# Design review: a helical minibinder on the MazG-like catalytic core domain

The target is the putative catalytic core domain of an archaeal MazG-family NTP pyrophosphohydrolase. Its binding site poses a mixed chemical problem. A greasy, partly aromatic stretch (proline, leucines, phenylalanines and a valine) runs along helices into a polar end where acids and lysines sit close together. A binder must cover the first part with well-fitted nonpolar side chains and satisfy the charges of the second.

The structures and the verdicts below all came from computation; nothing here was measured at the bench.

Target sequence: MPTFEEAKRKVAELVVAKGFGNTAREIPNKLLFAFVELGEAGDSWKKGKPRGETIEELIDVIFYVLDASRLIDPTANLDEVFEKKLAKNLTRPPRYGEAFREKLGSWSPRRRSRRLPRAPSSRPAGIRG

Starting binder, 86 residues: DDDLTLDSFRDAIEEIMADDSLSDAEKFRRLLDLAKEWERKLEEKRARGDDDDDDGDEFLRFYVKSFREMAKILLKMVKELEKKAQ

Predicted starting complex, target first:
Amino acid sequence: MPTFEEAKRKVAELVVAKGFGNTAREIPNKLLFAFVELGEAGDSWKKGKPRGETIEELIDVIFYVLDASRLIDPTANLDEVFEKKLAKNLTRPPRYGEAFREKLGSWSPRRRSRRLPRAPSSRPAGIRG
Amino acid sequence: DDDLTLDSFRDAIEEIMADDSLSDAEKFRRLLDLAKEWERKLEEKRARGDDDDDDGDEFLRFYVKSFREMAKILLKMVKELEKKAQ
Repeated sequence: MPTFEEAKRKVAELVVAKGFGNTAREIPNKLLFAFVELGEAGDSWKKGKPRGETIEELIDVIFYVLDASRLIDPTANLDEVFEKKLAKNLTRPPRYGEAFREKLGSWSPRRRSRRLPRAPSSRPAGIRG
Repeated sequence: DDDLTLDSFRDAIEEIMADDSLSDAEKFRRLLDLAKEWERKLEEKRARGDDDDDDGDEFLRFYVKSFREMAKILLKMVKELEKKAQ
């Protein structure tokens, strides 16, 4: 089973092998292209493309966010960060989850609650050309 | 006039980012200007009724607006990084 640390390492190896940007100055570029790939995923879904293509676009997002995470803090263990975040989220009072569960069980497209999305945790860093 | 699609928006982004004659700050300034231009064109298209106001056009308008907001943040990050390199 691949871990986030294994995936991060493989992405880092690809970046080095291809001569892509590999310094903290490239972090804005990684975040930019993660957002570009997220747009591609949404667009492919709206166009009704095969689900496999949409998933491939989402994998591209994951590649960029794994690489950005590595450049932000090379000493962070992403598997430990993931587990800590998951545990924290499991103890939160439901906000989206409660409204989302009700929509899945008894859909009501006219009911919407304002929810704060998770704040981005980005920091300024490297740039690629 | 041109095909206003996510694919062509991505092509324009990649062209700017591939231009090695531009500094990082110039690249992100141009991305911001690109997004503003696309917001204007998409709004003009909607106002003319030139196309169906379907799910695809609505998604693209939302995405381009969100991209503009992200580009502002990234430009700020790039400028801070350039100051630290001085």

The starting binder laid three helices on the site. Helix 1 carried Leu6, Asp7, Arg10, Ile13 and Met17; helix 2 carried Asp24, Phe28 and Leu31; helix 3 ran from Asp55 to Leu81. Each mutant was compared with the baseline, the best design so far, and replaced it only if predicted to be better.

## Lysine in place of Arg10, isoleucine in place of Tyr63

Arg10, on helix 1, packed on the target's Val36 and Glu40 and formed salt bridges with its Glu37 and Glu40. Tyr63, on helix 3, packed on target Phe35 and Gly39 and hydrogen-bonded to the backbone of Phe35.

The predicted outcome of this double swap for engagement of the target was a large loss. Lys10 kept its packing but only the Glu37 salt bridge; Ile63 kept only packing on Phe35. Isoleucine has no hydroxyl to replace the lost hydrogen bond, a likely part of the problem, though the pair cannot be separated here.

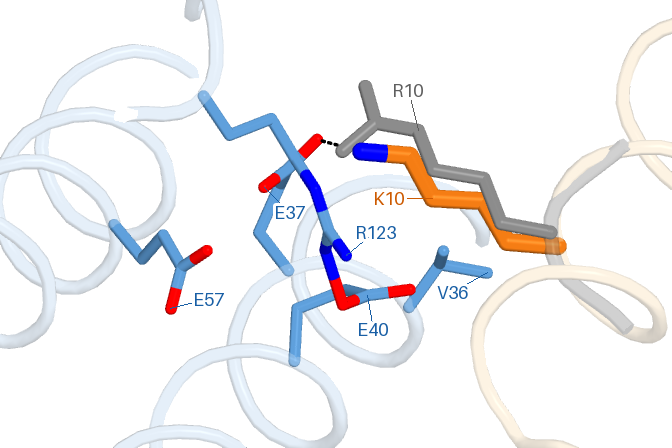
Lysine in place of Arg10 (old side chain gray, new one orange), with target residues Val36, Glu37 and Glu40 in blue. Each close-up shows one of several predicted models, with close polar atoms joined by dashes; the text goes by what most predictions agree on, which may be fewer bonds.

## Isoleucine in place of Leu74

Leu74, on helix 3, sat over the greasy end of the site, against the target's Pro28, Leu31 and Leu32.

In this mutant, the binder's predicted hold on the target was much weaker. Ile74 still met Pro28 and Leu32 but lost Leu31. The two side chains are equally greasy and equal in size, so the difference probably lies in shape: isoleucine branches closer to the backbone. One lost contact only partly explains so large a drop.

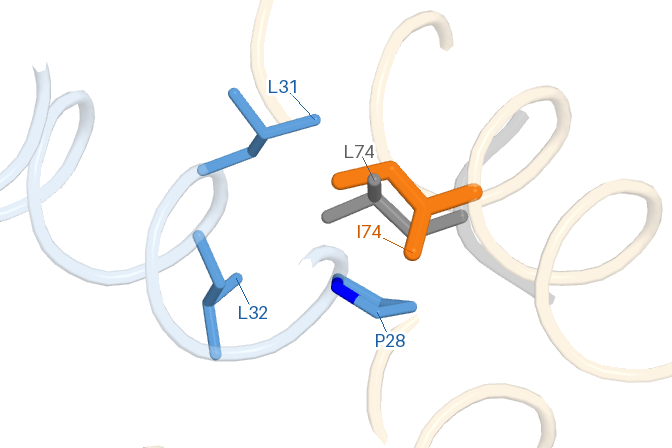
Isoleucine in place of Leu74, near target residues Pro28, Leu31 and Leu32.

## Arginine in place of Leu31, glutamate in place of Tyr63

Leu31, on helix 2, packed on the target's Leu32. Tyr63 held the Phe35 backbone and packed on Phe35 and Gly39, as before.

Introducing both swaps into the binder was predicted to lower its affinity for the target severely. The model did not place either new side chain reliably, so there are no new contacts to interpret. A plausible reading is that both swaps put charge where the binder had offered nonpolar or aromatic surface to greasy target residues. Which one did more harm is unknown.

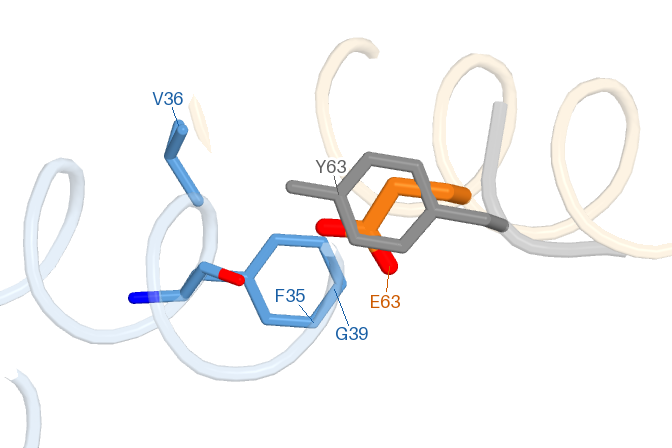
Glutamate in place of Tyr63, near target residues Phe35, Val36 and Gly39.

## Isoleucine in place of Phe59, aspartate in place of Met77

Phe59, near the start of helix 3, packed on the target's Gly42 and Asp43. Met77, toward the other end of that helix, packed on Pro28 and Leu31.

Relative to the baseline, this pair seemed to disfavor complex formation strongly, by prediction. Ile59 packed on target Lys46 instead, and Asp77 held no lasting contact. The binder also shifted, and Arg10 lost its packing on Val36 and its salt bridge with Glu37. An acid facing proline and leucine is a likely contributor, but the swaps were not tested apart.

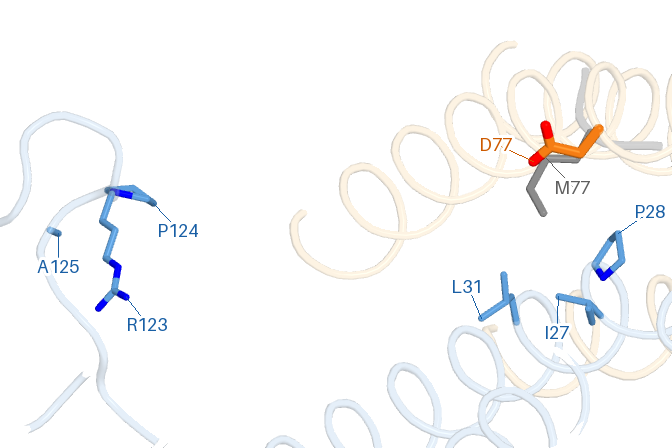
Aspartate in place of Met77, near target residues Ile27, Pro28 and Leu31.

## Valine in place of Phe28, leucine in place of Phe67

Phe28, on helix 2, packed on the target's Pro28 and Leu32. Phe67, midway along helix 3, packed on Leu32 and Phe35.

The double mutant showed far poorer predicted binding. Neither new side chain was positioned with enough certainty to describe its contacts. Both swaps replaced an aromatic ring with something smaller, so lost nonpolar coverage around Leu32 is a reasonable inference, without showing which ring mattered more.

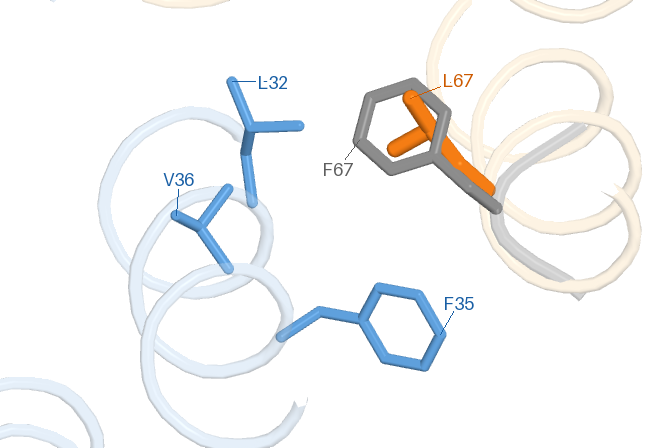
Leucine in place of Phe67, laid onto the earlier design's pose, near target residues Leu32, Phe35 and Val36.

## Tyrosine in place of Phe28, leucine in place of Tyr63

Here Phe28, packed on target Pro28 and Leu32, gained a hydroxyl, while Tyr63 gave up both its ring and its hydroxyl.

Computationally, the binder carrying both swaps bound unfavorably compared with the baseline. Tyr28 hydrogen-bonded to the target's Asn29 and the backbone of Pro28, and still packed on Leu32. Leu63, however, touched only Gly39, losing Phe35 altogether. On helix 1, Asp7 lost its salt bridge with target Lys47. The new polar contacts evidently did not make up for the losses, of which the missing Phe35 anchor is a likely one.

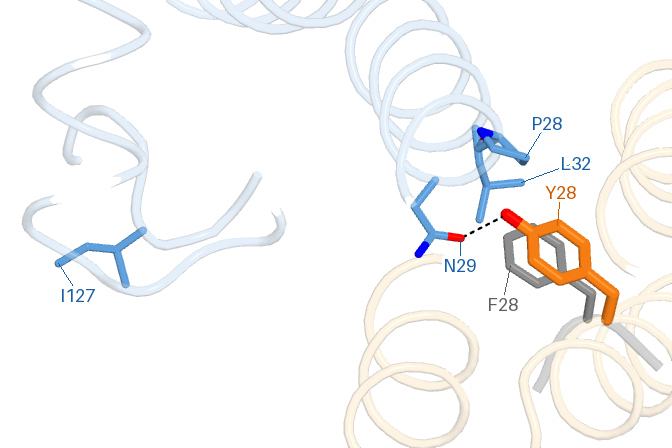
Tyrosine in place of Phe28, tested with leucine at 63, near target residues Pro28, Asn29 and Leu32.

## Tyrosine in place of Phe28, tyrosine in place of Gly56

The swap at 28 came back, this time with Tyr63 intact. Its partner was at Gly56, near the start of helix 3, which had made no lasting contact with the target.

The predicted outcome of the pair for engagement of the target was an improvement, and this mutant became the baseline. Tyr28 kept Phe28's packing on Pro28 and Leu32 and added hydrogen bonds to Asn29 and to the backbone of Pro28 and Asn29. Tyr56 hydrogen-bonded to target Asp43 and packed on Lys47. Tyrosine can pair a ring with a hydroxyl, which probably suits both places, but the gain belongs to the pair.

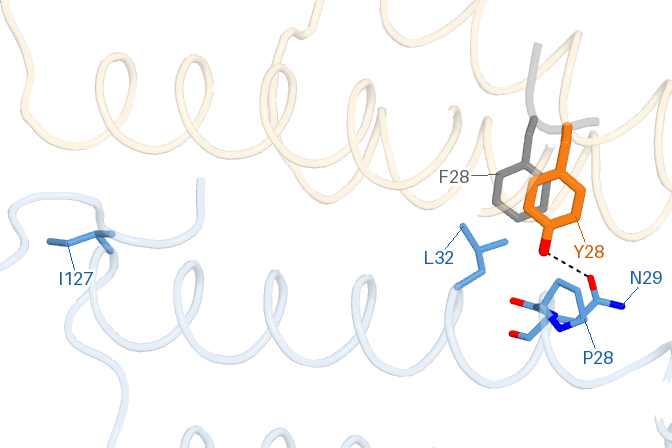
Tyrosine in place of Phe28, tested with tyrosine at 56, near target residues Pro28, Asn29 and Leu32.

## Tyrosine in place of Leu6

Leu6, near the start of helix 1, packed on the target's Gly39, Glu40 and Asp43, a stretch with more polarity than leucine can use.

In this mutant, the binder's hold on the target was predicted to be stronger, and it became the new baseline. Tyr6 kept all of that packing and added hydrogen bonds to the backbone of Val36 and Glu40. Tyr56 also came to pack on Lys46, while Arg10 lost its packing on Val36. With a single swap, the gain can be assigned to position 6, and the added hydrogen bonds are its likeliest source.

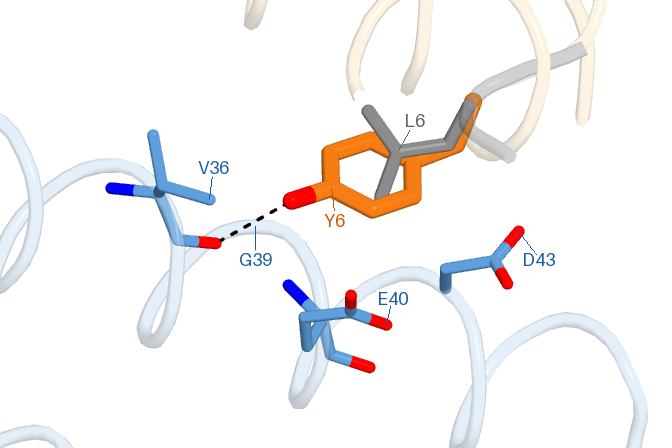
Tyrosine in place of Leu6, near target residues Val36, Gly39, Glu40 and Asp43.

## Methionine in place of Ser66, aspartate in place of Leu74

Ser66, on helix 3, packed lightly on the target's Phe35. Leu74 again covered Pro28, Leu31 and Leu32.

Introducing these swaps was predicted to lower the binder's affinity for the target. Met66 still packed on Phe35, but Asp74 kept only Pro28. A charged, shorter side chain is poorly matched to two leucines, which makes Asp74 the likelier culprit, though Met66 was not tested alone.

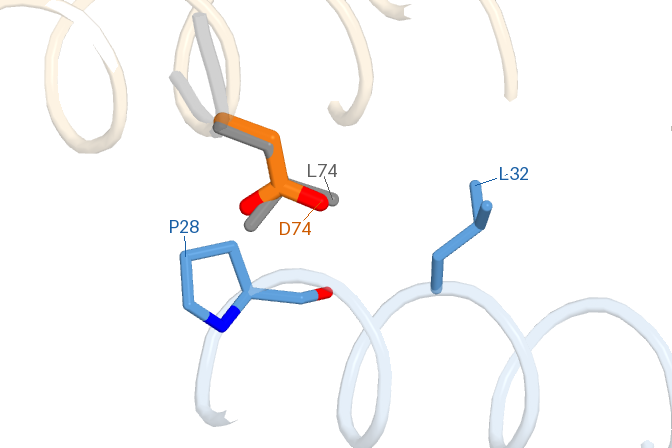
Aspartate in place of Leu74, with the old binder laid onto the new pose, near target residues Pro28 and Leu32.

## Lysine in place of Arg10

This swap now stood alone. In the current baseline, Arg10 made a salt bridge with the target's Glu40.

Relative to the baseline, it seemed to leave complex formation with the target unaffected, by prediction. Lys10 kept the Glu40 salt bridge and packed on Val36. The binder shifted somewhat, and Asp55 lost its contacts with target Lys46. Either side chain supplies the positive charge that Glu40 calls for, which probably explains the tie.

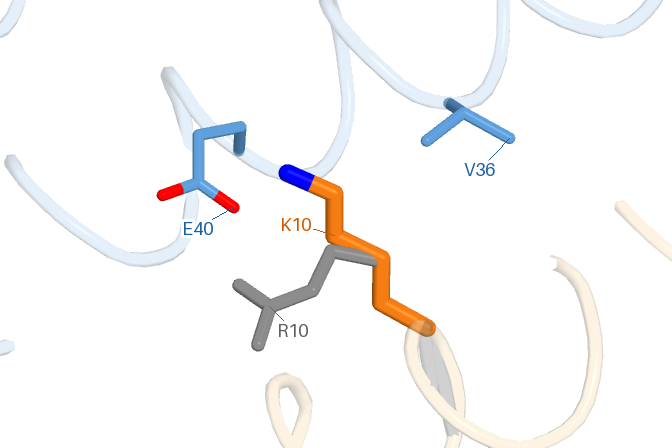
Lysine in place of Arg10, with the old binder laid onto the new pose, near target residues Val36 and Glu40.

## Tryptophan in place of Phe59

Phe59 now packed on the target's Gly42, Asp43 and Lys46.

The mutant showed unchanged predicted binding. Trp59 kept those contacts and reached Gly39 as well, while Asp55 lost its packing on Lys46. The larger ring fitted, but its extra reach brought no predicted benefit.

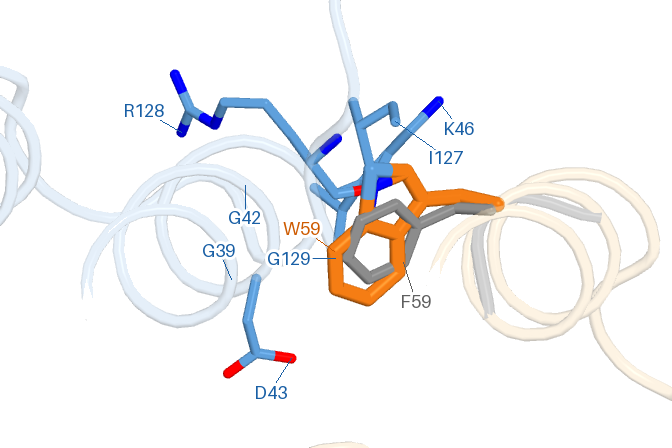
Tryptophan in place of Phe59, with the old binder laid onto the new pose, near target residues Gly39, Gly42, Asp43 and Lys46.

## Glutamate in place of Asp3, tryptophan in place of Phe59

Asp3, in the loop before helix 1, had no lasting contact with the target. Phe59 packed on Gly42, Asp43 and Lys46.

Computationally, this binder bound comparably to the baseline. Glu3 stayed clear of the target, Trp59 again added Gly39, and the binder's Met70 gained packing on Leu32. One acid replacing another away from the interface would be expected to matter little.

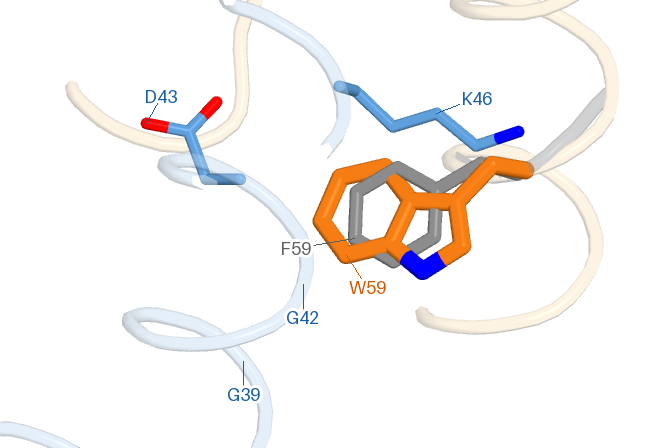
Tryptophan in place of Phe59, tested with glutamate at 3, near target residues Gly39, Gly42, Asp43 and Lys46.

## Lysine in place of Arg10, tryptophan in place of Phe59

Arg10 held its salt bridge with target Glu40, and Phe59 its packing on Gly42, Asp43 and Lys46.

The predicted outcome of the combination for engagement of the target was no change. Lys10 kept the salt bridge and packed on Val36; Trp59 added Gly39. Both swaps preserved the chemistry of the residues they replaced, in keeping with the result.

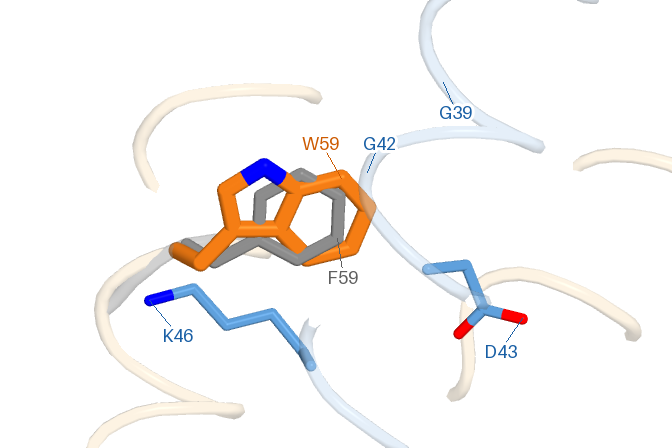
Tryptophan in place of Phe59, tested with lysine at 10, near target residues Gly39, Gly42, Asp43 and Lys46.

## Glutamate in place of Asp3

Here the loop swap was made alone, at a residue that did not engage the target.

In this mutant, the binder's predicted hold on the target was unchanged. Glu3 made no lasting contact either, and its charge was the same.

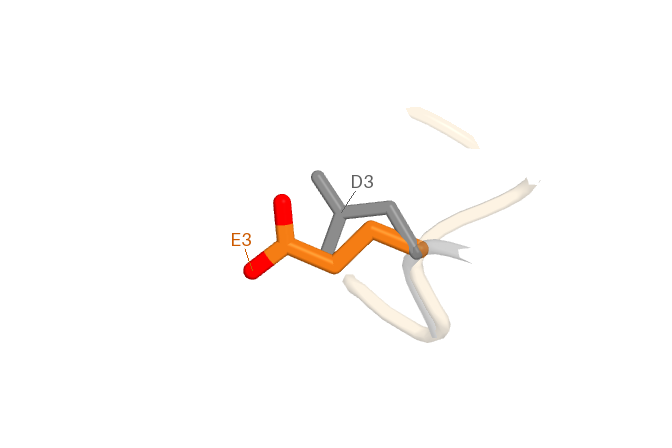
Glutamate in place of Asp3, with the old binder laid onto the new pose and no target residue close enough to be drawn.

## Alanine in place of Tyr6

Tyr6 hydrogen-bonded to the backbone of the target's Val36 and Glu40 and packed on Gly39, Glu40 and Asp43.

Introducing alanine was predicted to lower the binder's affinity for the target. Ala6 touched only Asp43. Arg10 regained Val36 and Glu37, but Asp55 lost Lys46. Alanine has neither the ring nor the hydroxyl, and the compensating contacts apparently fell short.

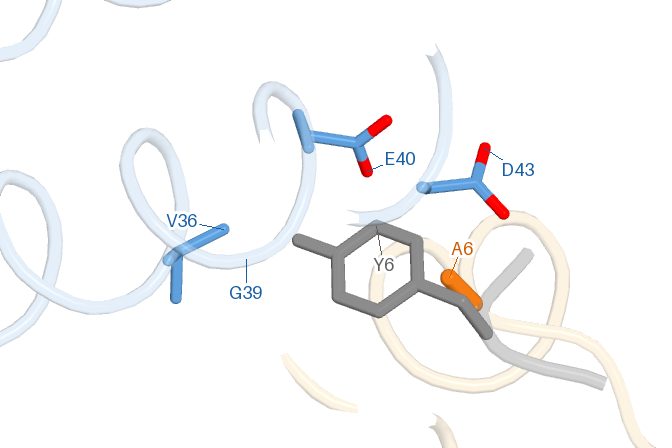
Alanine in place of Tyr6, near target residues Val36, Gly39, Glu40 and Asp43.

## Tyrosine in place of Asp24, tyrosine in place of Leu81

Asp24, at the start of helix 2, made a salt bridge with the target's Arg25. Leu81, near the end of helix 3, packed on Pro28.

Relative to the baseline, the pair seemed to leave complex formation unaffected, by prediction. Tyr24 packed on Arg25 and Glu26 and hydrogen-bonded to Glu26; Tyr81 packed on Ala24, Arg25 and Pro28. Asp55 lost its salt bridge with Lys46. New contacts may have offset the lost salt bridges, but the separate effects are unknown.

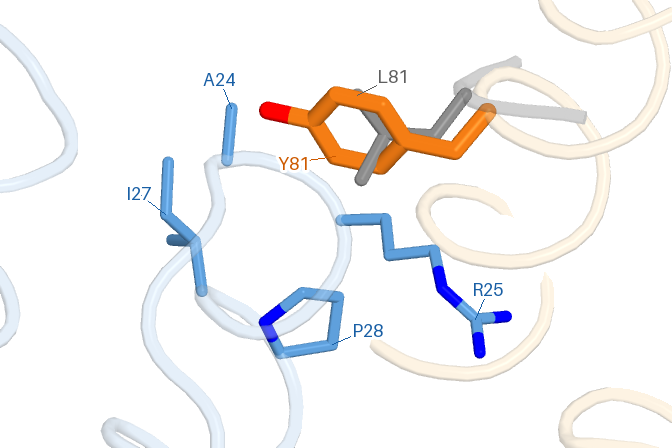
Tyrosine in place of Leu81, near target residues Ala24, Arg25, Ile27 and Pro28.

## Tyrosine in place of Phe59

Phe59 packed, as before, on the target's Gly42, Asp43 and Lys46.

This mutant showed unchanged predicted binding. Tyr59 kept all that packing and added a hydrogen bond to the backbone of Gly39. The contacts do not explain why this brought no gain.

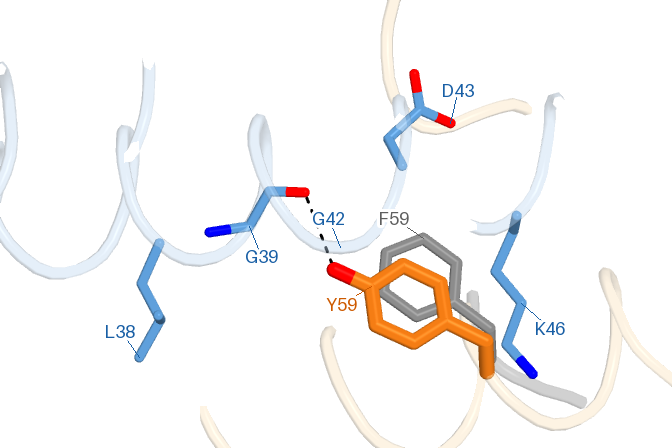
Tyrosine in place of Phe59, near target residues Gly39, Gly42, Asp43 and Lys46.

## Glutamate in place of Phe59

The same ring, with the same three target neighbors, was exchanged for an acid.

Computationally, the binder carrying Glu59 bound unfavorably compared with the baseline. It gained a salt bridge with Lys46 but lost the packing on Gly42 and Asp43, and Tyr6 lost its backbone hydrogen bonds. A negative charge near target Asp43 is a likely handicap.

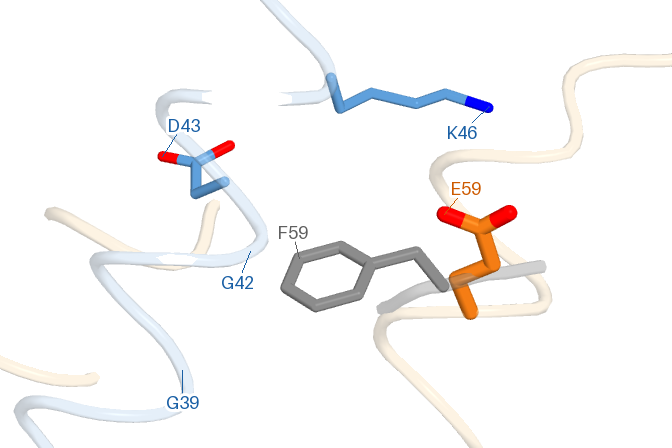
Glutamate in place of Phe59, near target residues Gly39, Gly42, Asp43 and Lys46.

## Phenylalanine in place of Tyr28, tyrosine in place of Met70

Tyr28 packed on the target's Pro28 and Leu32 and hydrogen-bonded to Asn29 and to the backbone of both Pro28 and Asn29. Met70, on helix 3, made only marginal contact with Phe35.

The predicted outcome for engagement of the target was no change. Phe28 kept the packing but lost the hydrogen bonds; Tyr70 packed on Leu31 and Phe35 and hydrogen-bonded to the backbone of Leu31. Leu74 lost its touch on Pro28. One set of polar contacts may have replaced the other.

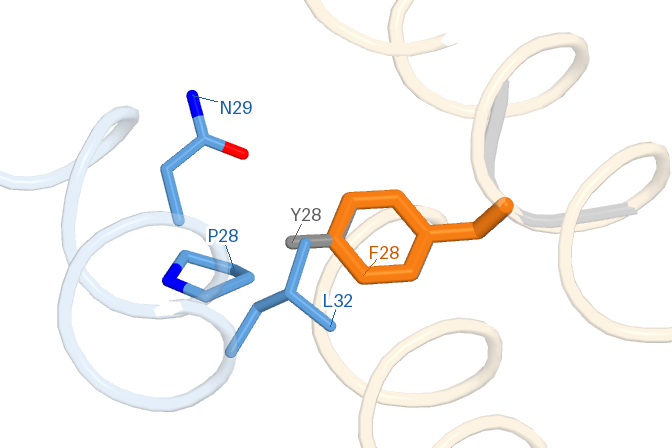
Phenylalanine in place of Tyr28, with the old binder laid onto the new pose, near target residues Pro28, Asn29 and Leu32.

## The design that stood at the end

The best design was the one carrying tyrosines at 6, 28 and 56. It was predicted to bind far better than the starting binder, with a confidently modelled interface.

Final binder: DDDLTYDSFRDAIEEIMADDSLSDAEKYRRLLDLAKEWERKLEEKRARGDDDDDDYDEFLRFYVKSFREMAKILLKMVKELEKKAQ

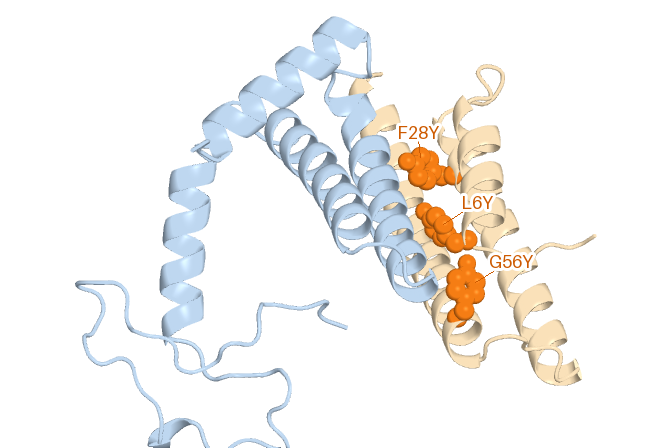
The whole final complex, target pale blue and binder pale orange, with the swapped side chains at 6, 28 and 56 as orange spheres.

## What this target wants from a binder

At the greasy end, the predictions favor close nonpolar coverage of target Pro28, Leu31, Leu32 and Phe35. Leucine at 74 is the clearest requirement: isoleucine alone was costly, and aspartate did poorly in a pair. Keeping Leu31, Phe67 and Met77 is prudent, though their replacements were tested only in pairs. At 28, an aromatic ring looks right; tyrosine and phenylalanine both appeared in good company, so the value of the hydroxyl remains open.

In the middle, Tyr63 deserves protection. Isoleucine, glutamate and leucine there all accompanied losses, though always beside another swap. At 6, the evidence is cleaner: tyrosine was favored over both leucine and alanine.

At the polar end, position 10 wants a positive charge for target Glu40, and lysine served as well as arginine. Position 59 wants an aromatic ring, with phenylalanine, tyrosine and tryptophan predicted equal and glutamate worse. Tyrosine at 56 is promising near Asp43 and Lys47, but its own share of the gain was never isolated. Position 3 can be left alone.

Above all, the predictions advise against placing acids over the greasy patch or beside Asp43, and against counting contacts as gains in themselves: several swaps added some without any predicted benefit.